TsaE from Bacillota is a protein of the pathway that makes the tRNA modification threonylcarbamoyladenosine. The site addressed here combined an arginine-rich set of strands, acidic helical residues and loops bearing aromatic side chains.

Target sequence: MTERITNSPEETQELGASFAPLVASGGVIALFGGMGMGKTAFVRGLAAGLGLDAEVASPTFALVNDYGGRPPLVHFDMYRVTGWEDLYSTGFFDYLDAGAILAIEWSENIEAALPADAIRVYFSRLGESQRRIRWQAPARSV

Starting antibody Fv: VH: QVQLQESGPGLVKPSETLSLTCTVSGFSINLFEHHWVRQAPGKGLEWLGVIDQFEDPYYNTPFTSRLTISVDTSKNQFSLKLSSVTAADTAVYYCARNPGGYLDHWGQGTLVTVSS VL: EIVLTQSPDFQSVTPKEKVTITCRASQSIEEALHWYQQKPDQSPKLLIKHADILLSGIPSRFSGSGSGTDFTLTINSLEAEDAATYYCQQEFDYPLTFGQGTKLEIK

Modelled complex:
Amino acid sequence: MTERITNSPEETQELGASFAPLVASGGVIALFGGMGMGKTAFVRGLAAGLGLDAEVASPTFALVNDYGGRPPLVHFDMYRVTGWEDLYSTGFFDYLDAGAILAIEWSENIEAALPADAIRVYFSRLGESQRRIRWQAPARSV
Amino acid sequence: QVQLQESGPGLVKPSETLSLTCTVSGFSINLFEHHWVRQAPGKGLEWLGVIDQFEDPYYNTPFTSRLTISVDTSKNQFSLKLSSVTAADTAVYYCARNPGGYLDHWGQGTLVTVSS
Amino acid sequence: EIVLTQSPDFQSVTPKEKVTITCRASQSIEEALHWYQQKPDQSPKLLIKHADILLSGIPSRFSGSGSGTDFTLTINSLEAEDAATYYCQQEFDYPLTFGQGTKLEIK
């Protein structure tokens, strides 16, 4: 399944929860798309699907929220990231090396740093409440 | 290194089809949106259209009947075809990459002249 | 379609002066506005994304501001190499559109 059309934030949360098994032991979910596209609702669903009781909100100025768990769910907002120095300051590489579950809003700003096996999820607006959410499986050698 | 390079005939006759190819390297072509932008001599930038990571195109309104953008992942290429050209289609044509918001890398551009 | 109107179309400037270029959108585009620099015979180069975020490697004399419909690109203390044409571009909605451009020349 590579596409879902959602009609509410609750449907977007349900989709996010369905990604939990794909990254339960660690991994990267890279979120692409503009403001208000439902990326944070998706992460809220992911957290619920991982069994976390966390108040998920966009990290904004904090850049990073760590919601705990084993491995921990770490939620990044890369909106203001413009280069490698900024990226290092978020702890991104440390969390990645530690095998955390990374949910990364504004992944377009750090595309070159994404691992090849990152799950890329693309959000676009179809209407006032409607979103098209499409994703690509990790690249594989055959 | 991320690179995009346009190629194709520099001269096209009126009423024929302008056909360009953008060859990419340094990134996986299916992970980005691919745009075409043109610039008539001495004029501003004009967005022609895009093909996204799922091969879904969107064309600027004046071009919807004449423009085709396509991708060939096996060749690391995407292409533009603009049919029924006139002298007004004379421009430098750029291909550009969009990771999701802005055009972060551009080709060097190729001039296409439409002349009888 | 969202129309972007830049002002001025052309400006001849003295080095070290402050230059301000404006871009006005025909409807609110929030912060979904980007600035590009194009030097003669070169491809456009992204300077600023999302109205006010300066790309790595761009000199700090460049800055952007604005939200909604009114946006500004500022060059504090112009350098000779800043002679170029500057374009705003919106990514709020398709079709993507550019402003008509502002050409800066050095006196």

Binder residues carry H: (heavy chain) or L: (light chain), target residues have no prefix, and numbering is sequential along each chain. All structures and binding changes were computed, and none was checked by experiment. Each candidate was built on and compared with the reference, the best design up to that point.

## Candidate 1

H:Q53E put an acid in place of a CDR-H2 glutamine that rested against Tyr122. The predicted call was worse. No reliable pose emerged, so a penalty for charge beside the aromatic ring was only a possible explanation.

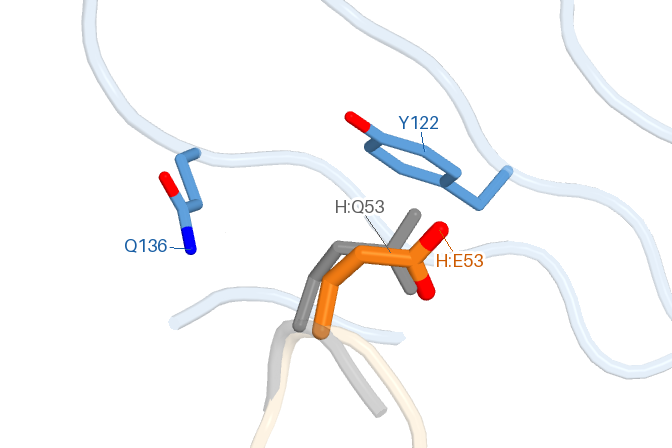
H:Q53E near Tyr122 and Gln136, with the old side chain gray, the new one orange and target residues blue. Dashes in these pictures mark polar contacts in a single prediction; the text goes by what most predictions agree on, which may be fewer bonds.

## Candidate 2

H:L31S shortened a CDR-H1 leucine that lay against Arg120. The substitution was predicted to compromise affinity. The complex could not be modelled with confidence, but serine may have been too short to cover the arginine's side chain.

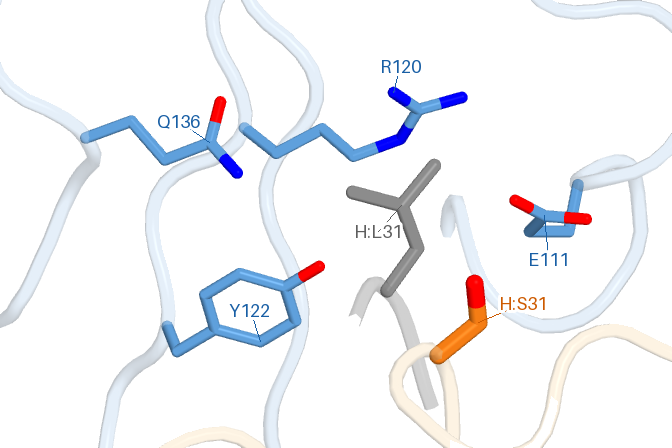
H:L31S with Glu111, Arg120, Tyr122 and Gln136.

## Candidate 3

H:F54Y + L:E31F added a hydroxyl to the CDR-H2 ring contacting Tyr122, Arg134, Trp135 and Gln136, and replaced a CDR-L1 glutamate that grazed Tyr79. The target was expected to be bound less well than by the reference. The pose was uncertain, and neither substitution could be singled out.

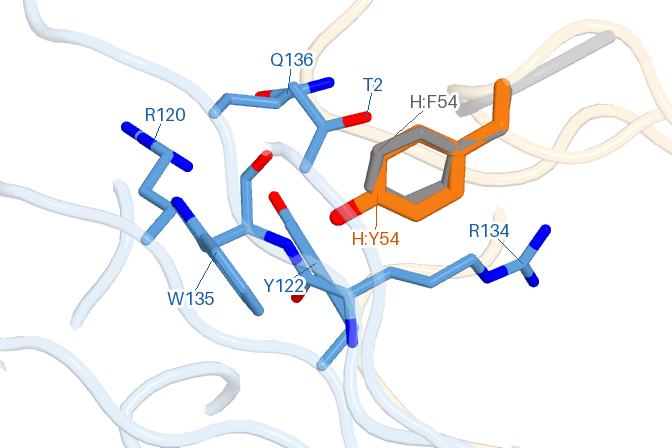
H:F54Y overlaid on the earlier pose, near Tyr122, Arg134, Trp135 and Gln136.

## Candidate 4

H:L31K + H:F54Y + L:I53T changed the leucine on Arg120, the same phenylalanine, and a CDR-L2 isoleucine touching Tyr79 and Thr82. The computed call was worse. No dependable pose was found. All three substitutions made nonpolar contact residues more polar, which may have weakened packing.

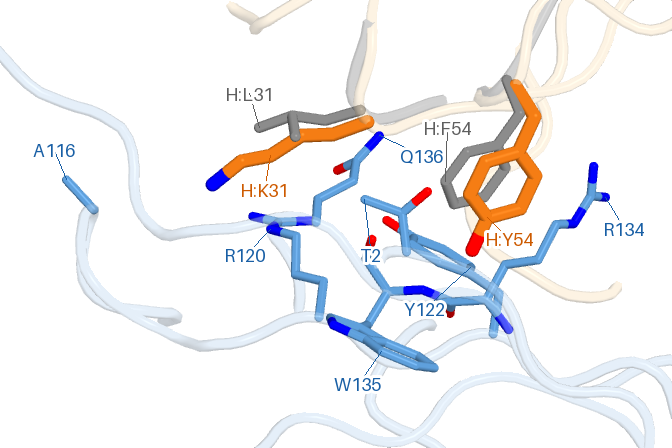
H:L31K + H:F54Y overlaid on the earlier pose, with Arg120, Tyr122 and Arg134.

## Candidate 5

H:F54I + H:Y102W + L:I53L removed the ring beside Tyr122, enlarged a CDR-H3 tyrosine hydrogen-bonded to Asn109 and the Glu108 backbone, and reshaped the isoleucine on Tyr79. Together they lowered modelled affinity. The new contacts were unresolved, though the result suggested that hydrophobic character alone was not enough.

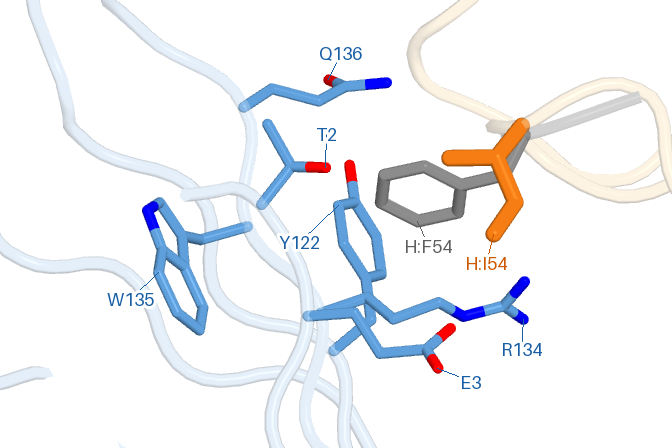
H:F54I placed on the earlier pose, beside Tyr122, Arg134 and Trp135.

## Candidate 6

H:L31Q + H:F54D + L:I53M altered the side chains lying on Arg120, the Tyr122 patch and Tyr79, respectively. Binding was predicted to be weaker than with the reference. There was no trustworthy pose. Aspartate could in principle pair with Arg134 but lacks a ring's broad surface, and its share of the loss was unknown.

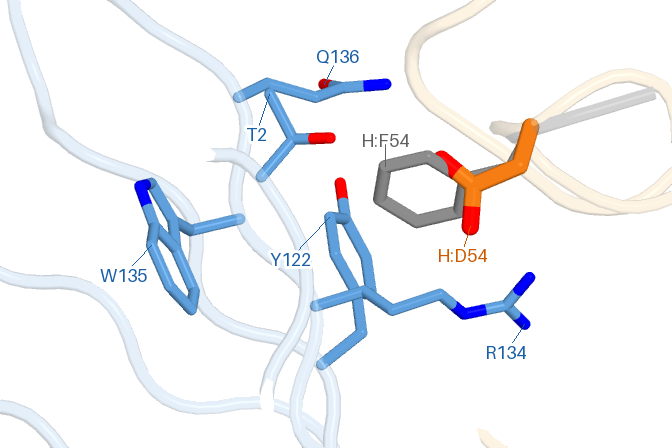
H:F54D placed on the earlier pose, among Tyr122, Arg134, Trp135 and Gln136.

## Candidate 7

H:L31R exchanged the leucine on Arg120 for a long, positively charged side chain. The predicted call was better, and this became the reference.

H:Arg31 still lay against Arg120 despite their like charges, while H:Tyr102 lost its hydrogen bond to the Glu108 backbone. These contacts did not clearly explain the gain. Arginines can stack, however, and arginine's reach and hydrogen-bonding tip may have offered more than leucine or serine could.

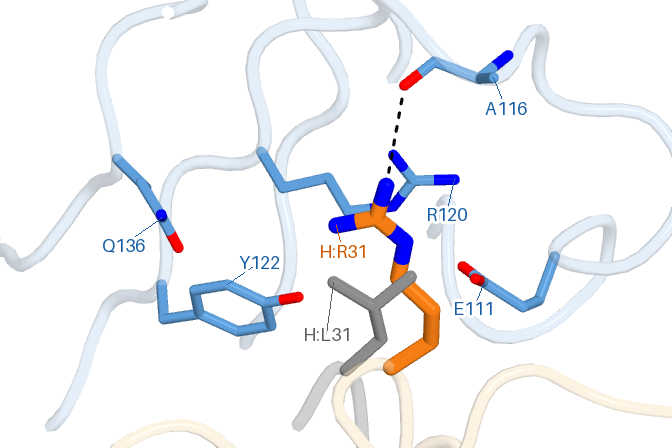
H:L31R with Glu111, Ala116 and Arg120.

## Candidate 8

H:Q53L + H:F54W changed two neighbours on Tyr122, the second also touching Arg134 and Trp135. The pair severely compromised predicted affinity. No pose could be assigned confidently. Tryptophan may have been too bulky, or the glutamine's amide may have been missed.

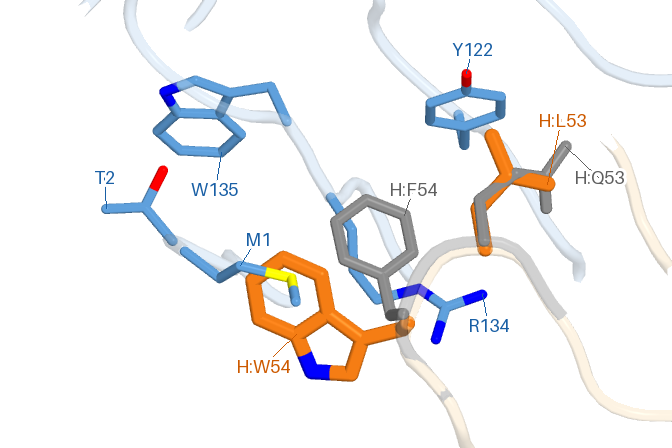
H:Q53L + H:F54W overlaid on the earlier pose, with Tyr122, Arg134 and Trp135.

## Candidate 9

H:P99V replaced the CDR-H3 proline that sat against Glu108. The target was expected to be held less well than by the reference. Valine kept that contact, so the loss may have come from removing proline's constraint on the loop.

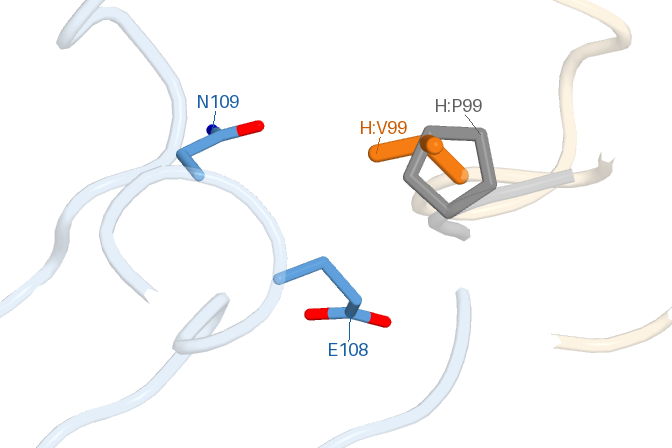
H:P99V near Glu108 and Asn109, with the old binder overlaid on the new pose.

## Candidate 10

H:D56E + L:Y94K lengthened a CDR-H2 acid salt-bridged to Arg132 and Arg134, and replaced a CDR-L3 tyrosine with no persistent target contact. The computed call was better, and both were carried forward.

H:Glu56 kept both salt bridges, although it lay near the like-charged Glu3. L:Lys94 made no lasting contact. The longer acid may have met the arginines more comfortably, but the two effects were not separated.

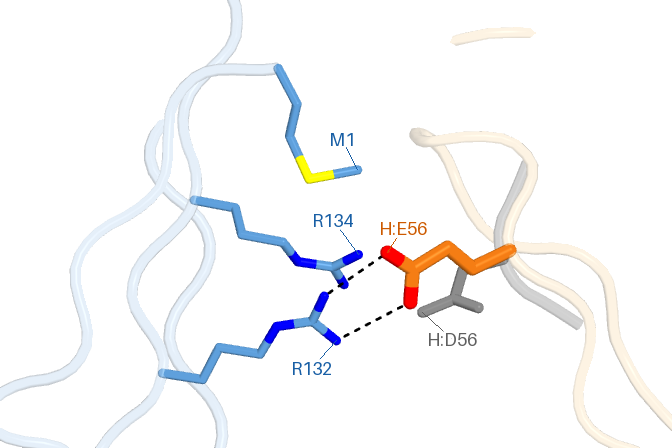
H:D56E with Arg132 and Arg134.

## Candidate 11

L:L55M changed a CDR-L2 leucine that did not consistently touch the target. The substitution left predicted affinity about the same and was not kept. Methionine likewise found no stable partner, as fits a conservative change outside the contact surface.

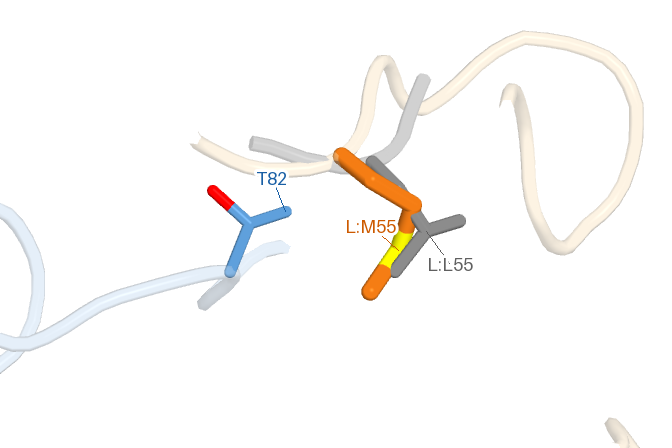
L:L55M shown with Thr82.

## Candidate 12

H:Q53E + L:E31K + L:E91D replaced the glutamine on Tyr122, which in this reference also made a backbone hydrogen bond to Gln136, along with the glutamate grazing Tyr79 and a CDR-L3 glutamate without regular contacts. The target was predicted to be bound far less well than by the reference.

H:Glu53 stayed on Tyr122, but both it and H:Asn30 lost their bonds to Gln136, and H:Phe54 left Trp135. L:Lys31 touched Met35 but approached the like-charged Arg80, while L:Asp91 remained unengaged. Repulsion and a loosened heavy-chain patch plausibly outweighed a new hydrogen bond from the L:Phe92 backbone to Arg125.

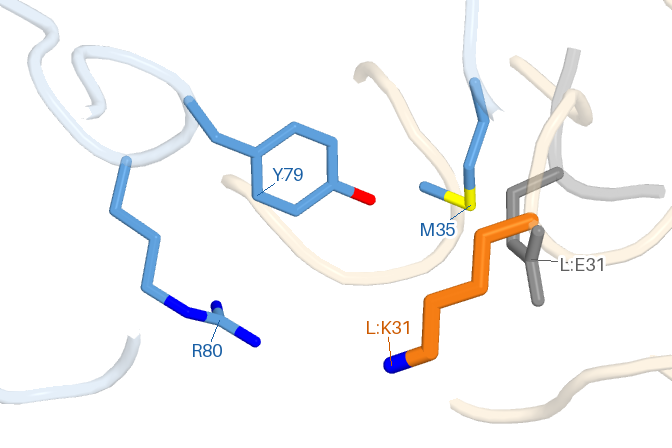
L:E31K with Met35, Tyr79 and Arg80.

## Candidate 13

L:K49Y + L:D52Y replaced a framework lysine hydrogen-bonded to Asn109 and the Val81 backbone, and a CDR-L2 aspartate salt-bridged to Arg80. The modelled call was worse.

L:Tyr49 retained only the Val81 bond, and L:Tyr52 offered Arg80 a hydrogen bond instead of an opposite charge. New hydrogen bonds from H:Arg31 to Gln136 and from L:Glu31 to Tyr79 apparently did not compensate.

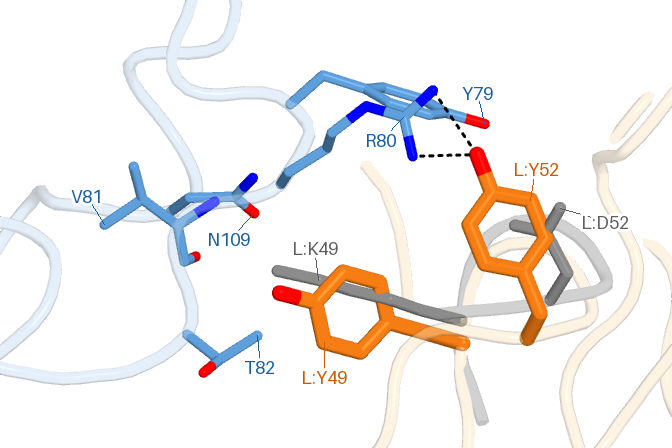
L:K49Y + L:D52Y with Arg80, Val81 and Asn109.

## Candidate 14

H:P57T + H:Y102S + H:L103F shrank the tyrosine that, in this reference, bonded to both Asn109 and the Glu108 backbone. It also changed a CDR-H2 proline and a CDR-H3 leucine, neither in sustained contact. The combination boosted predicted affinity and became the reference.

None of the new residues engaged the target steadily, so contacts did not explain the gain. A shift in loop shape or internal packing was possible, with no single substitution identifiable as the cause.

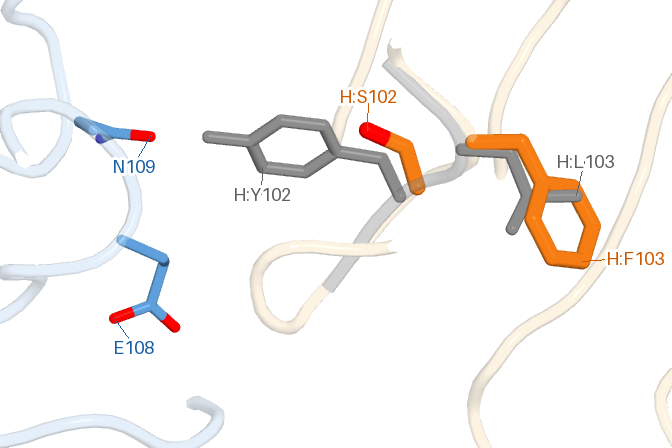
H:Y102S + H:L103F shown with Glu108 and Asn109.

## Candidate 15

L:H50I replaced the CDR-L2 histidine lying against Tyr79 and Trp106. Binding was expected to fall below that of the reference. Isoleucine touched both residues too, suggesting that a flat, polar ring suited these aromatics better than a branched aliphatic group.

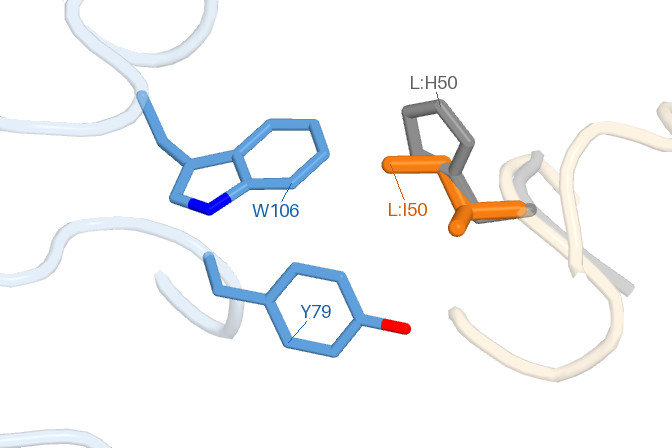
L:H50I with Tyr79 and Trp106.

## The resulting design

Candidate 14 was the best overall and was predicted to bind far better than the start. It carried H:L31R + H:D56E + H:P57T + H:Y102S + H:L103F + L:Y94K, and its interface was modelled with confidence.

Final sequences: VH: QVQLQESGPGLVKPSETLSLTCTVSGFSINRFEHHWVRQAPGKGLEWLGVIDQFEETYYNTPFTSRLTISVDTSKNQFSLKLSSVTAADTAVYYCARNPGGSFDHWGQGTLVTVSS VL: EIVLTQSPDFQSVTPKEKVTITCRASQSIEEALHWYQQKPDQSPKLLIKHADILLSGIPSRFSGSGSGTDFTLTINSLEAEDAATYYCQQEFDKPLTFGQGTKLEIK

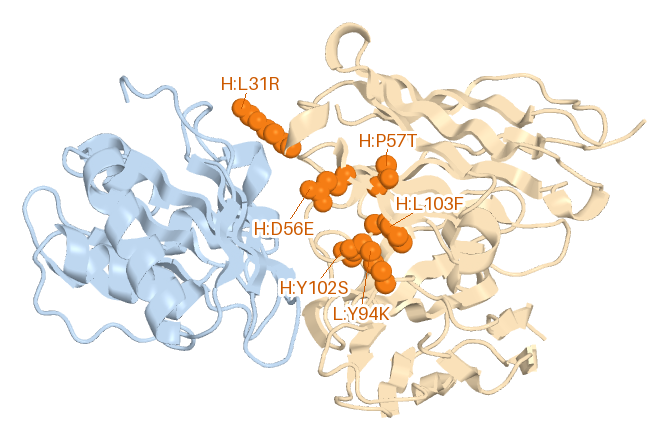
The final complex, with the target pale blue, the binder pale orange and side chains changed from the start as orange spheres.

## What the predictions favored

Along the strands, the predictions favored arginine at H:31, which in the final model lay against Glu111 and Arg120 and hydrogen-bonded to the Ala116 backbone. Acids at H:52 and H:56 paired with Arg134, the latter also with Arg132. Neutral H:Gln53 and aromatic H:Phe54 covered Tyr122, and the H:Asn30 backbone held Gln136. Every candidate replacing H:Phe54 fared worse, though always with other substitutions present.

On the helical residues, H:Phe32 met Glu111 and rigid H:Pro99 met Glu108. Tyrosine at H:102 was dispensable, at least alongside H:P57T + H:L103F. The preferred light chain kept L:Lys49 for Asn109, a histidine ring at L:50 for Tyr79 and Trp106, an acid at L:52 for Arg80, and nonpolar L:Ile53 on Tyr79.

The predictions argued against serine at H:31, glutamate at H:53, valine at H:99 and isoleucine at L:50. On the weaker evidence of combined substitutions, they also disfavored removing the acid beside Arg80 or placing a positive charge near that arginine.